The surface that this binder covers is a run of loops bordered by strands, mixing charged side chains, exposed rings and small residues. It belongs to a probable endolytic peptidoglycan transglycosylase, RlpA, from Myxococcota, and the binder is a nanobody. Every structure and outcome here is computed, not measured, so real experiments might tell a different story.

Target sequence: MSQRARASRAILALLLAIAACSSPAKPPTKKPPPKAWSGTQTGLATWYGGKHHGGPTASGERFDKRALTAAHRTLKMQTRVRVTNKKNGRSVIVRINDRGPFGNAKRIIDVSEKAAEVLDMIEAGVVPVTVEIIK
Starting nanobody: QVQLVESGGGLVQSGDSLRLSCTASGRSIEDYGVGWYRQAPGKRRELVADIITEDDIKYADSVKGRFTISRDNTKDTVYLQMNSLKPEDTAVYYCNARQTSYGPNYWGKGTQVTVSS

This is the structural model for those sequences.
């Protein structure tokens, strides 16, 4: 057997060892972790304008500006959360029935117009909040 | 209303690279999730790459490792860097922007990418 046959087997074993040694730790991901099990999230809230009333949502429901509902990127549909406005301490319980907000990762929830009224955030438009899963 | 203009398409050979641009006007691109879609003749439009937020980026399996989506908010532009192009990547490429799932989707008119063997 030539030295080349032995080198070929060593190269194959090295490739397998490299694959095993290079079985990387999970690549860096910018995905936020699933939030359903964490229970609490901090970030910015915005609210849906009234002109969106009657439009479709990701849950299949139509958006009702008078309902206590919200959009969230990852929470399971129908999850109930307590949203607390950190500037004034007001809170409201909303049901997740939509997906979003997209774009800015610091914006974690879009609440209905009615929820924004309860939070006293209509004029501010964007407020810091905590979002806490209930039940 | 955000308006989107794609550019950078063209005719290239297999193995070449192209960089597509999607430039927004009317509104800042940073407040949108932005995706690239493509449609080849006789096929359904498919997602290629999507920036949902700066921390949440998705790729179609067929382009992973070859294509990179990025955003430059100072230029209101989203890029698709396409490396190691194959004839199967031939399509019209469309830019899409959206803020929420019930809000309007904004589409550009598309840019043709043709990859010859």
């Amino acid at each position: 057997m030539s030295q080349r046959a032995r080198a070929s087997r060593a190269i194959l074993a090295l490739l397998l060892a490299i694959a095993a040694c290079s079985s990387p730790a999970k690549p860096p991901t910018k995905k936020p972790p699933p939030k359903a099990w964490s229970g609490t999230q901090t970030g910015l809230a915005t609210w849906y304008g009234g002109k969106h009333h009657g439009g479709p949502t990701a849950s299949g429901e139509r958006f009702d500006k008078r309902a206590l509902t919200a959009a969230h990127r990852t929470l399971k549909m129908q999850t109930r959360v307590r949203v607390t406005n950190k500037k004034n301490g007001r809170s409201v319980i909303v049901r997740i029935n939509d997906r979003g907000p997209f774009g800015n990762a610091k914006r974690i929830i879009d609440v209905s117009e009615k929820a924004a009224e309860v939070l006293d955030m209509i004029e501010a438009g964007v407020v810091p909040v905590t979002v806490e899963i209930i039940k | 209303q955000v308006q989107l203009v794609e550019s950078g398409g063209g005719l290239v050979q297999s193995g070449d690279s192209l960089r597509l641009s999607c430039t927004a006007s009317g509104r800042s691109i940073e407040d949108y999730g932005v995706g690239w879609y493509r449609q080849a003749p006789g096929k359904r439009r498919e997602l290629v790459a999507d920036i949902i937020t700066e921390d949440d980026i998705k790729y179609a399996d067929s382009v992973k490792g070859r294509f990179t989506i990025s955003r430059d908010n100072t230029k209101d532009t989203v890029y698709l860097q396409m490396n190691s192009l194959k004839p199967e990547d031939t399509a019209v490429y469309y830019c899409n922007a959206r803020q929420t799932s019930y809000g309007p989707n904004y589409w550009g008119k598309g840019t043709q990418v043709t990859v010859s063997s």

Residues are numbered sequentially along each chain as shown. On the target, the loop from D98 to R107 is the centrepiece, with F102 exposed and G103 and A105 close by. Y48, H52, P56 and T57 lie to one side. The starting nanobody meets this surface with all three of its binding loops. In CDR1, D31 forms a salt bridge with target R107. In CDR2, I52 rests on F102, while T53 touches R73, G103 and A105. In CDR3, R98 and S101 reach F102, and Y102 covers Y48, H52, P56 and T57.

What happens with Y32F in CDR1 and S101L in CDR3, made together?

Prediction: the mutant strongly outperforms the parent in silico, and both swaps are carried forward. Residue 32 has only marginal contact with target F102 and G103, before and after. S101 hydrogen-bonds to D98 and touches F102; L101 gives up that bond but touches both R99 and F102, and its backbone bond with R99 stays. Elsewhere, binder E30 gains a hydrogen bond to N104. Leucine's larger side chain may cover the target better, but the two swaps are not tested apart, so neither earns the credit alone.

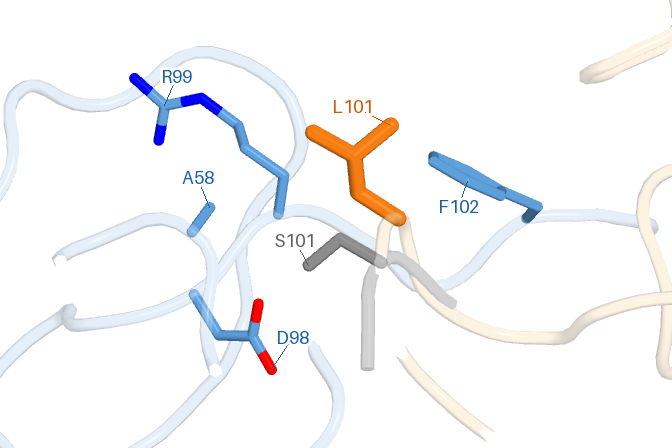
S101L on the binder, old side chain gray and new one orange, near target residues A58, D98, R99 and F102 in blue. Here and below, any dashes link polar atoms that lie close in one sampled model; some don't hold up in repeat predictions, and the text doesn't count them.

T100 is the next-door residue in CDR3, and in the parent it touches target Y48. What does T100R do?

Prediction: the complex is stabilized in silico, and R100 joins the parent. The arginine keeps Y48, adds contacts with A71 and R99, hydrogen-bonds to H52 and forms a salt bridge with D110. The likely reason is charge: a positive side chain now meets a negative one on the target.

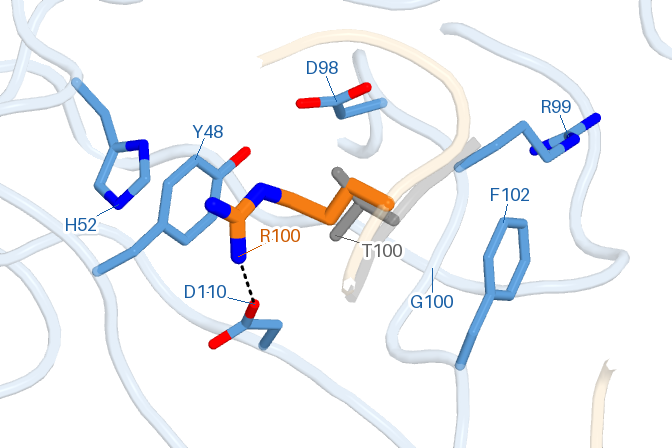
T100R on the binder, near target residues Y48, H52, R99 and D110.

Now CDR2. T53 is small and polar; how does the T53L mutant compare?

Prediction: it binds worse, so the parent keeps T53. The threonine touches target R73, G103 and A105, whereas the leucine touches only R73 and A105, in a shifted pose. Leucine is larger and has no polar group, and either difference could plausibly count against it here.

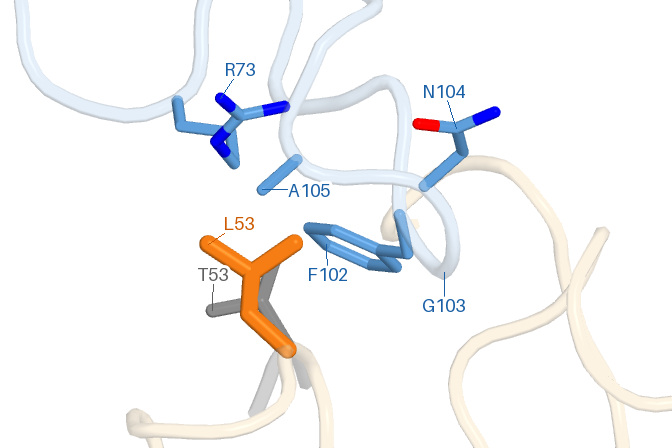
T53L on the binder, near target residues R73, G103 and A105.

Back in CDR3, what if an aromatic ring becomes an acid, in Y102E?

Prediction: computed binding goes up, and E102 enters the parent. Yet the contacts are the same before and after: both side chains lie against target P56, T57 and A58. They do not explain the gain, so the preference for glutamate is an observation without a visible cause.

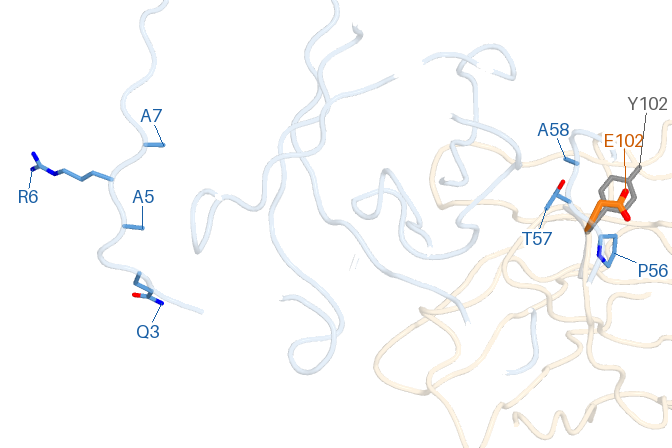
Y102E on the binder, near target residues P56, T57 and A58.

Valine has nearly the shape of threonine but lacks its hydroxyl. So what does T53V do?

Prediction: the mutant underperforms the parent in silico, and T53 stays. V53 keeps all three of the threonine's neighbours, R73, G103 and A105, and even adds F102, so lost contacts cannot be the reason. The missing polar group might be, since the size hardly changes.

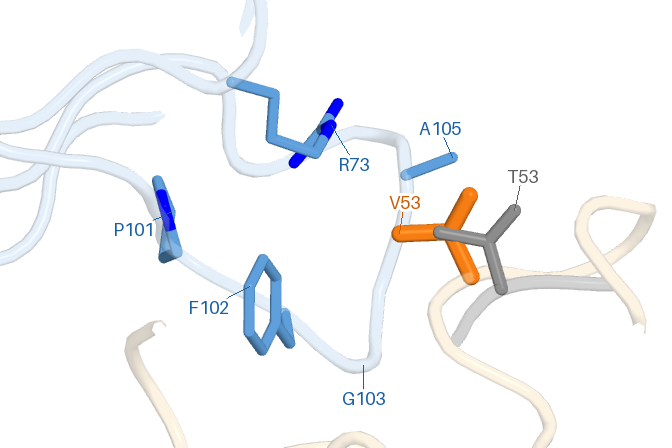
T53V on the binder, near target residues R73, F102, G103 and A105.

Two CDR3 arginines change at once in R98G plus R100H. How does this mutant fare?

Prediction: binding is far weaker, and neither swap is kept. In the parent, R98 lies against target F102, and R100 holds D110 and H52. The model finds no placement it trusts for the mutant, so its contacts cannot be read. Trimming two long, charged side chains is a plausible cause, but the pair leaves their shares unknown.

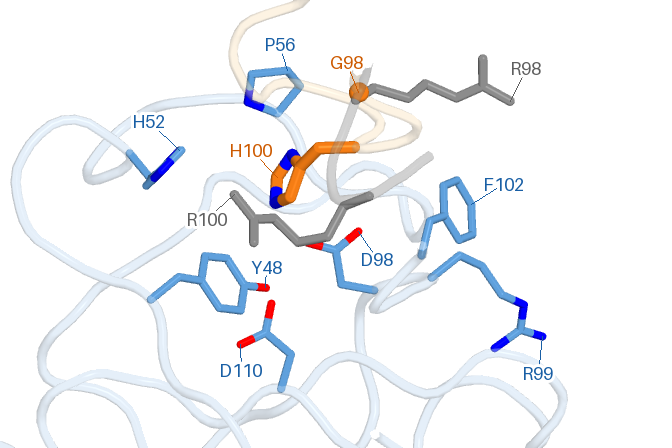
R98G and R100H on the binder, near target residues H52, F102 and D110.

I52, in CDR2, rests on target F102. What follows from shortening it slightly, as I52V?

Prediction: binding is essentially unchanged, and the parent stands. The pose moves a little, but V52 still touches F102, and its backbone still hydrogen-bonds with G103. Valine is a slightly smaller greasy side chain, apparently close enough to serve.

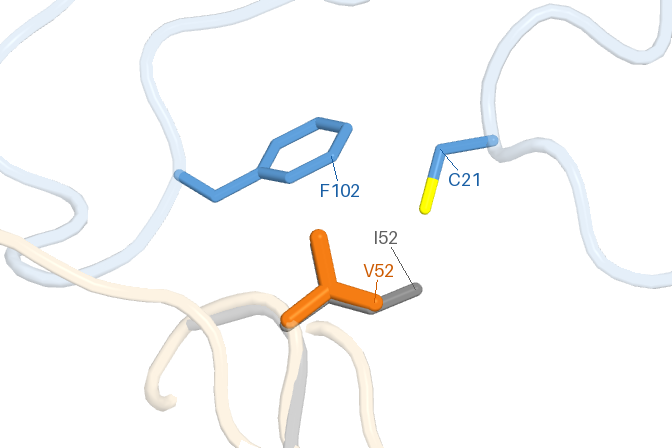
I52V on the binder, near target residue F102.

And if that side chain is removed altogether, as I52G?

Prediction: the complex is strongly destabilized, and I52 remains. The binder adopts a different pose, in which G52 loses both F102 and the backbone bond with G103, and only grazes target A58 and S59. With no side chain, glycine has nothing to lay against the ring of F102, which probably matters.

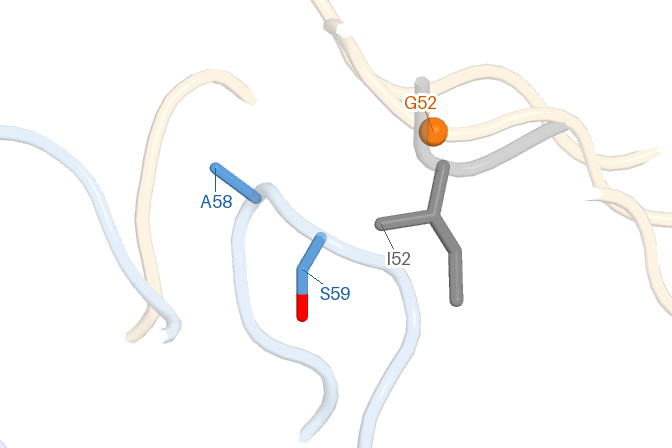
I52G on the binder, near target residues A58 and S59.

Position 53 again, now with the largest side chain of all: what does T53W do?

Prediction: computed binding goes down sharply, and the parent keeps its threonine. W53 still touches target R73 and A105 but no longer G103. Sheer bulk is the likeliest problem, in a spot where a small residue fits among these neighbours.

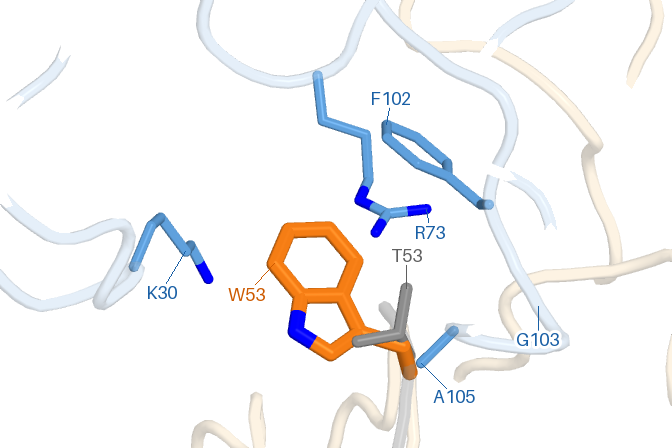
T53W on the binder, near target residues R73, G103 and A105.

What about D55L in CDR2 together with P104W in CDR3?

Prediction: this mutant is expected to bind far worse, and both swaps are dropped. In the parent, D55 has only a slight contact with target A105, while P104 sits against H52. No trustworthy pose emerges for the mutant, so the new contacts are unknown. One swap removes a charge and the other adds a large ring; either might be to blame.

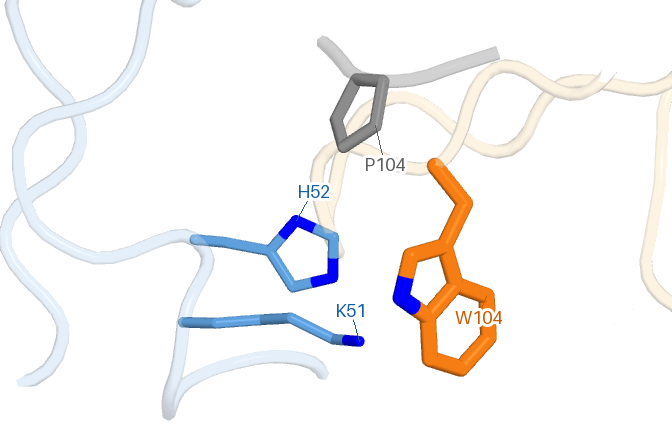
P104W on the binder, near target residues K51 and H52.

Can two greasy positions turn charged together, as I52R plus L101E?

Prediction: the mutant performs on a par with the parent, which stays as it is. R52 keeps the contact with target F102 and the backbone bond with G103. E101 keeps A58, R99 and F102, as well as the backbone bond with R99. The preserved contacts fit the level result, though one swap could be masking the other.

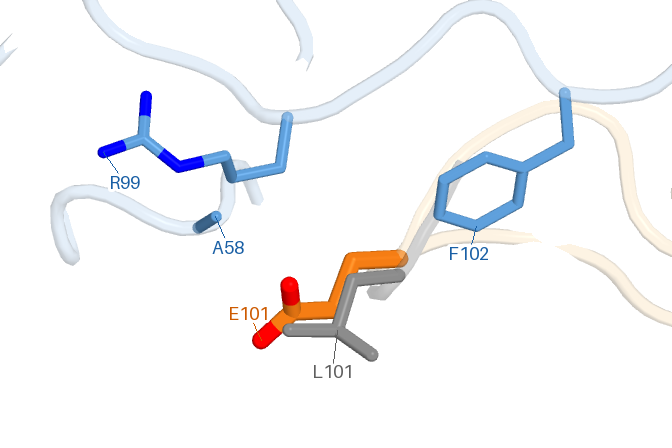
L101E on the binder, near target residues A58, R99 and F102.

Return to R100, which faces target D110. What does R100V do?

Prediction: binding is weaker, and the arginine is retained. V100 touches only Y48, losing A71, R99, the bond to H52 and the salt bridge with D110. Binder Q99 picks up a hydrogen bond to D110, but that does not make up the difference. An uncharged side chain cannot replace the salt bridge, the likely cost here.

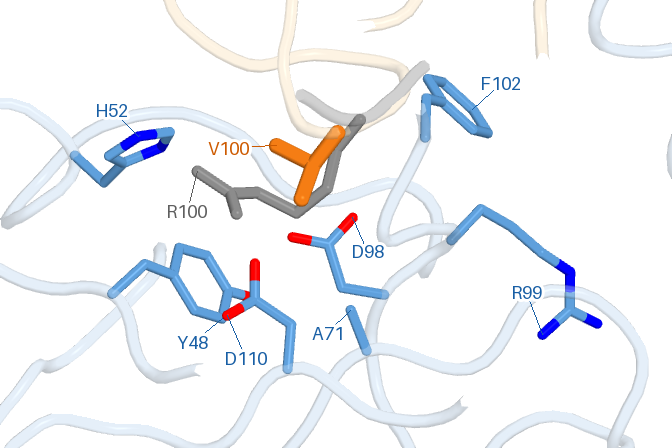
R100V on the binder, near target residues Y48, H52 and D110.

What comes of T53Y in CDR2 combined with R98K in CDR3?

Prediction: the mutant is far behind the parent in silico, so neither swap survives. Y53 keeps only target R73, losing G103 and A105, while K98 stays on F102 just as R98 does. The bulky ring at 53 is the natural suspect, as with tryptophan, but the lysine's share is untested.

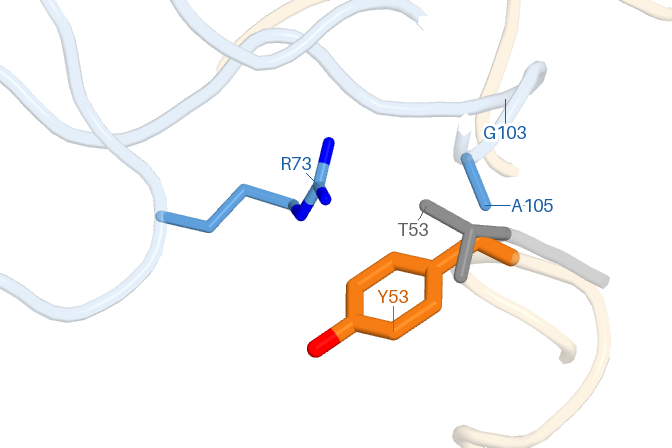
T53Y on the binder, near target residues R73, G103 and A105.

How does isoleucine do in the arginine's place, as R100I?

Prediction: the complex is heavily destabilized, and R100 holds its place. I100 still touches target D110, but without a salt bridge, and the contacts with Y48, A71, R99 and H52 are gone. A greasy side chain is a poor partner for an acid, which may be the trouble.

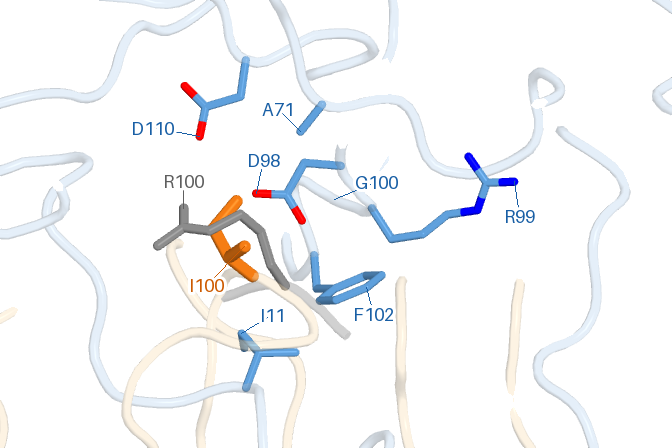
R100I on the binder, near target residues A71, R99 and D110.

In CDR1, E30 binds target N104 and forms a salt bridge with R107. What does E30Y change?

Prediction: binding comes out about even, so E30 stays. Y30 loses R107 but keeps both its backbone bond and its side-chain hydrogen bond with N104, and adds G103. Binder R71 also gains a hydrogen bond to the backbone of G103. Tyrosine is still polar at its tip, which may be why N104 remains satisfied.

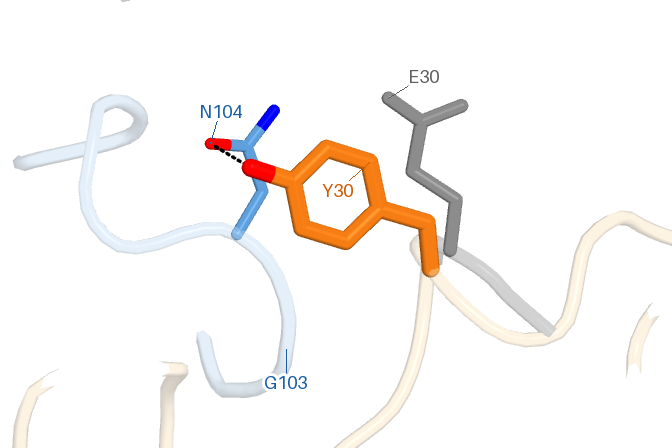
E30Y on the binder, near target residues G103 and N104.

Tyrosine can reach far and hydrogen-bond, but it is neutral. What does R100Y do?

Prediction: the mutant is predicted to bind worse, and the parent is unchanged. Y100 makes plenty of contacts: Y48, H52, A71, P101 and D110, with a hydrogen bond to D110. What it lacks is the positive charge, the probable reason it falls short. Binder P104 also loses H52.

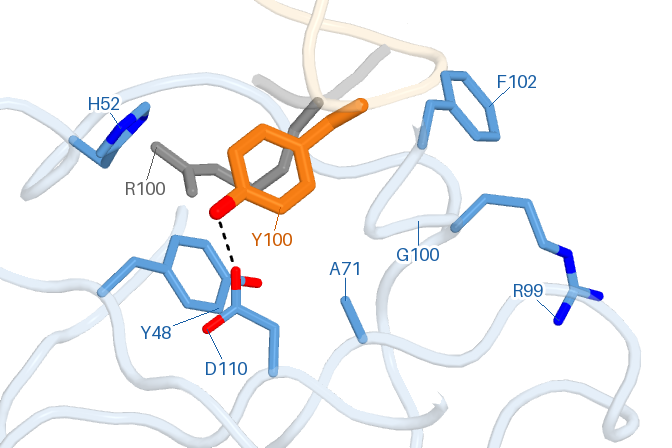
R100Y on the binder, near target residues Y48, H52, A71 and D110.

One more greasy side chain for position 52: what does I52L do?

Prediction: there is no real difference from the parent, which keeps I52. L52 still lies on target F102, and its backbone bond with G103 is intact. Leucine matches isoleucine in size and greasiness, so a level result is unsurprising.

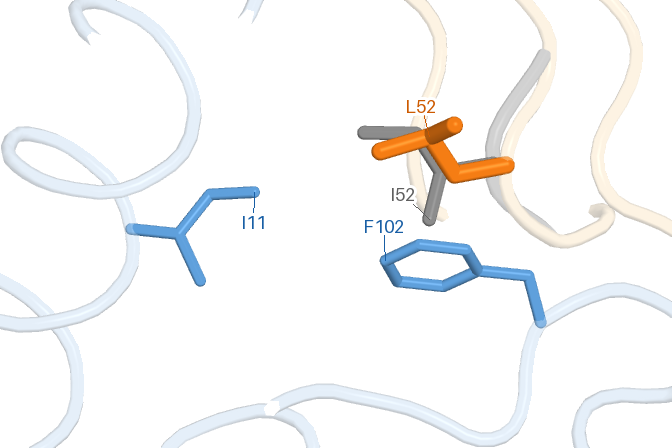
I52L on the binder, near target residue F102.

Finally, what does E30P do in CDR1?

Prediction: computed binding drops, and E30 stays. P30 only brushes target G103, losing every bond to N104 and the salt bridge with R107. Binder D31 gains a contact with R107 and T53 one with N104, without restoring the balance. Proline's side chain has no polar group to offer N104, a likely handicap.

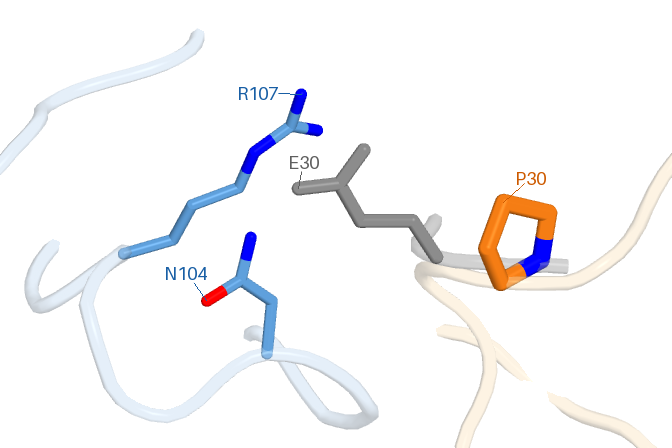
E30P on the binder, near target residues N104 and R107.

The best design therefore carries Y32F, T100R, S101L and Y102E, and its predicted binding is much stronger than that of the starting nanobody.

Final nanobody: QVQLVESGGGLVQSGDSLRLSCTASGRSIEDFGVGWYRQAPGKRRELVADIITEDDIKYADSVKGRFTISRDNTKDTVYLQMNSLKPEDTAVYYCNARQRLEGPNYWGKGTQVTVSS

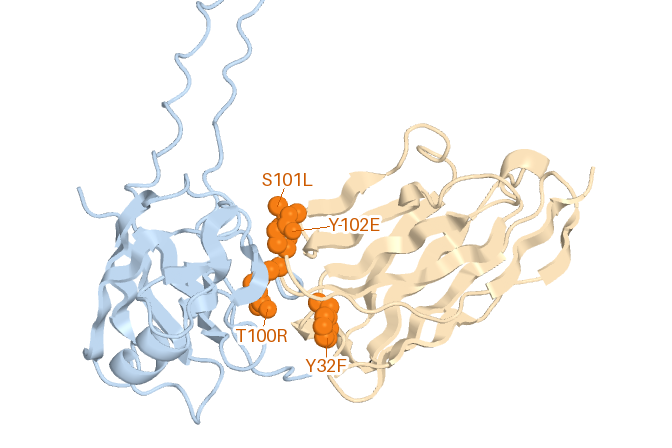
The whole final complex, target pale blue and binder pale orange, with the changed side chains as orange spheres.

What does this target want from a binder? The predictions favor a long, positively charged side chain at binder position 100, facing D110. Valine, isoleucine and tyrosine all do worse there, even though tyrosine still hydrogen-bonds to the acid. At 52, they favor a side chain that can lie on F102: isoleucine, valine and leucine are interchangeable, arginine passes when paired with L101E, and glycine is to be avoided. At 53, keep the small, polar threonine beside R73, G103 and A105; greasy replacements weaken predicted binding, and tryptophan weakens it most clearly. At 30, a side chain that can hydrogen-bond to N104 serves well, whether glutamate or tyrosine, while proline does not.

Other lessons carry more doubt. Glutamate is favored over tyrosine at 102, for no reason the contacts reveal. Leucine at 101 arrives with Y32F, and glutamate there is tested only beside I52R, so its own worth is unsettled. R98, D55 and P104 are changed only in pairs that fail in the model; leaving them alone is the cautious choice, not a proven need.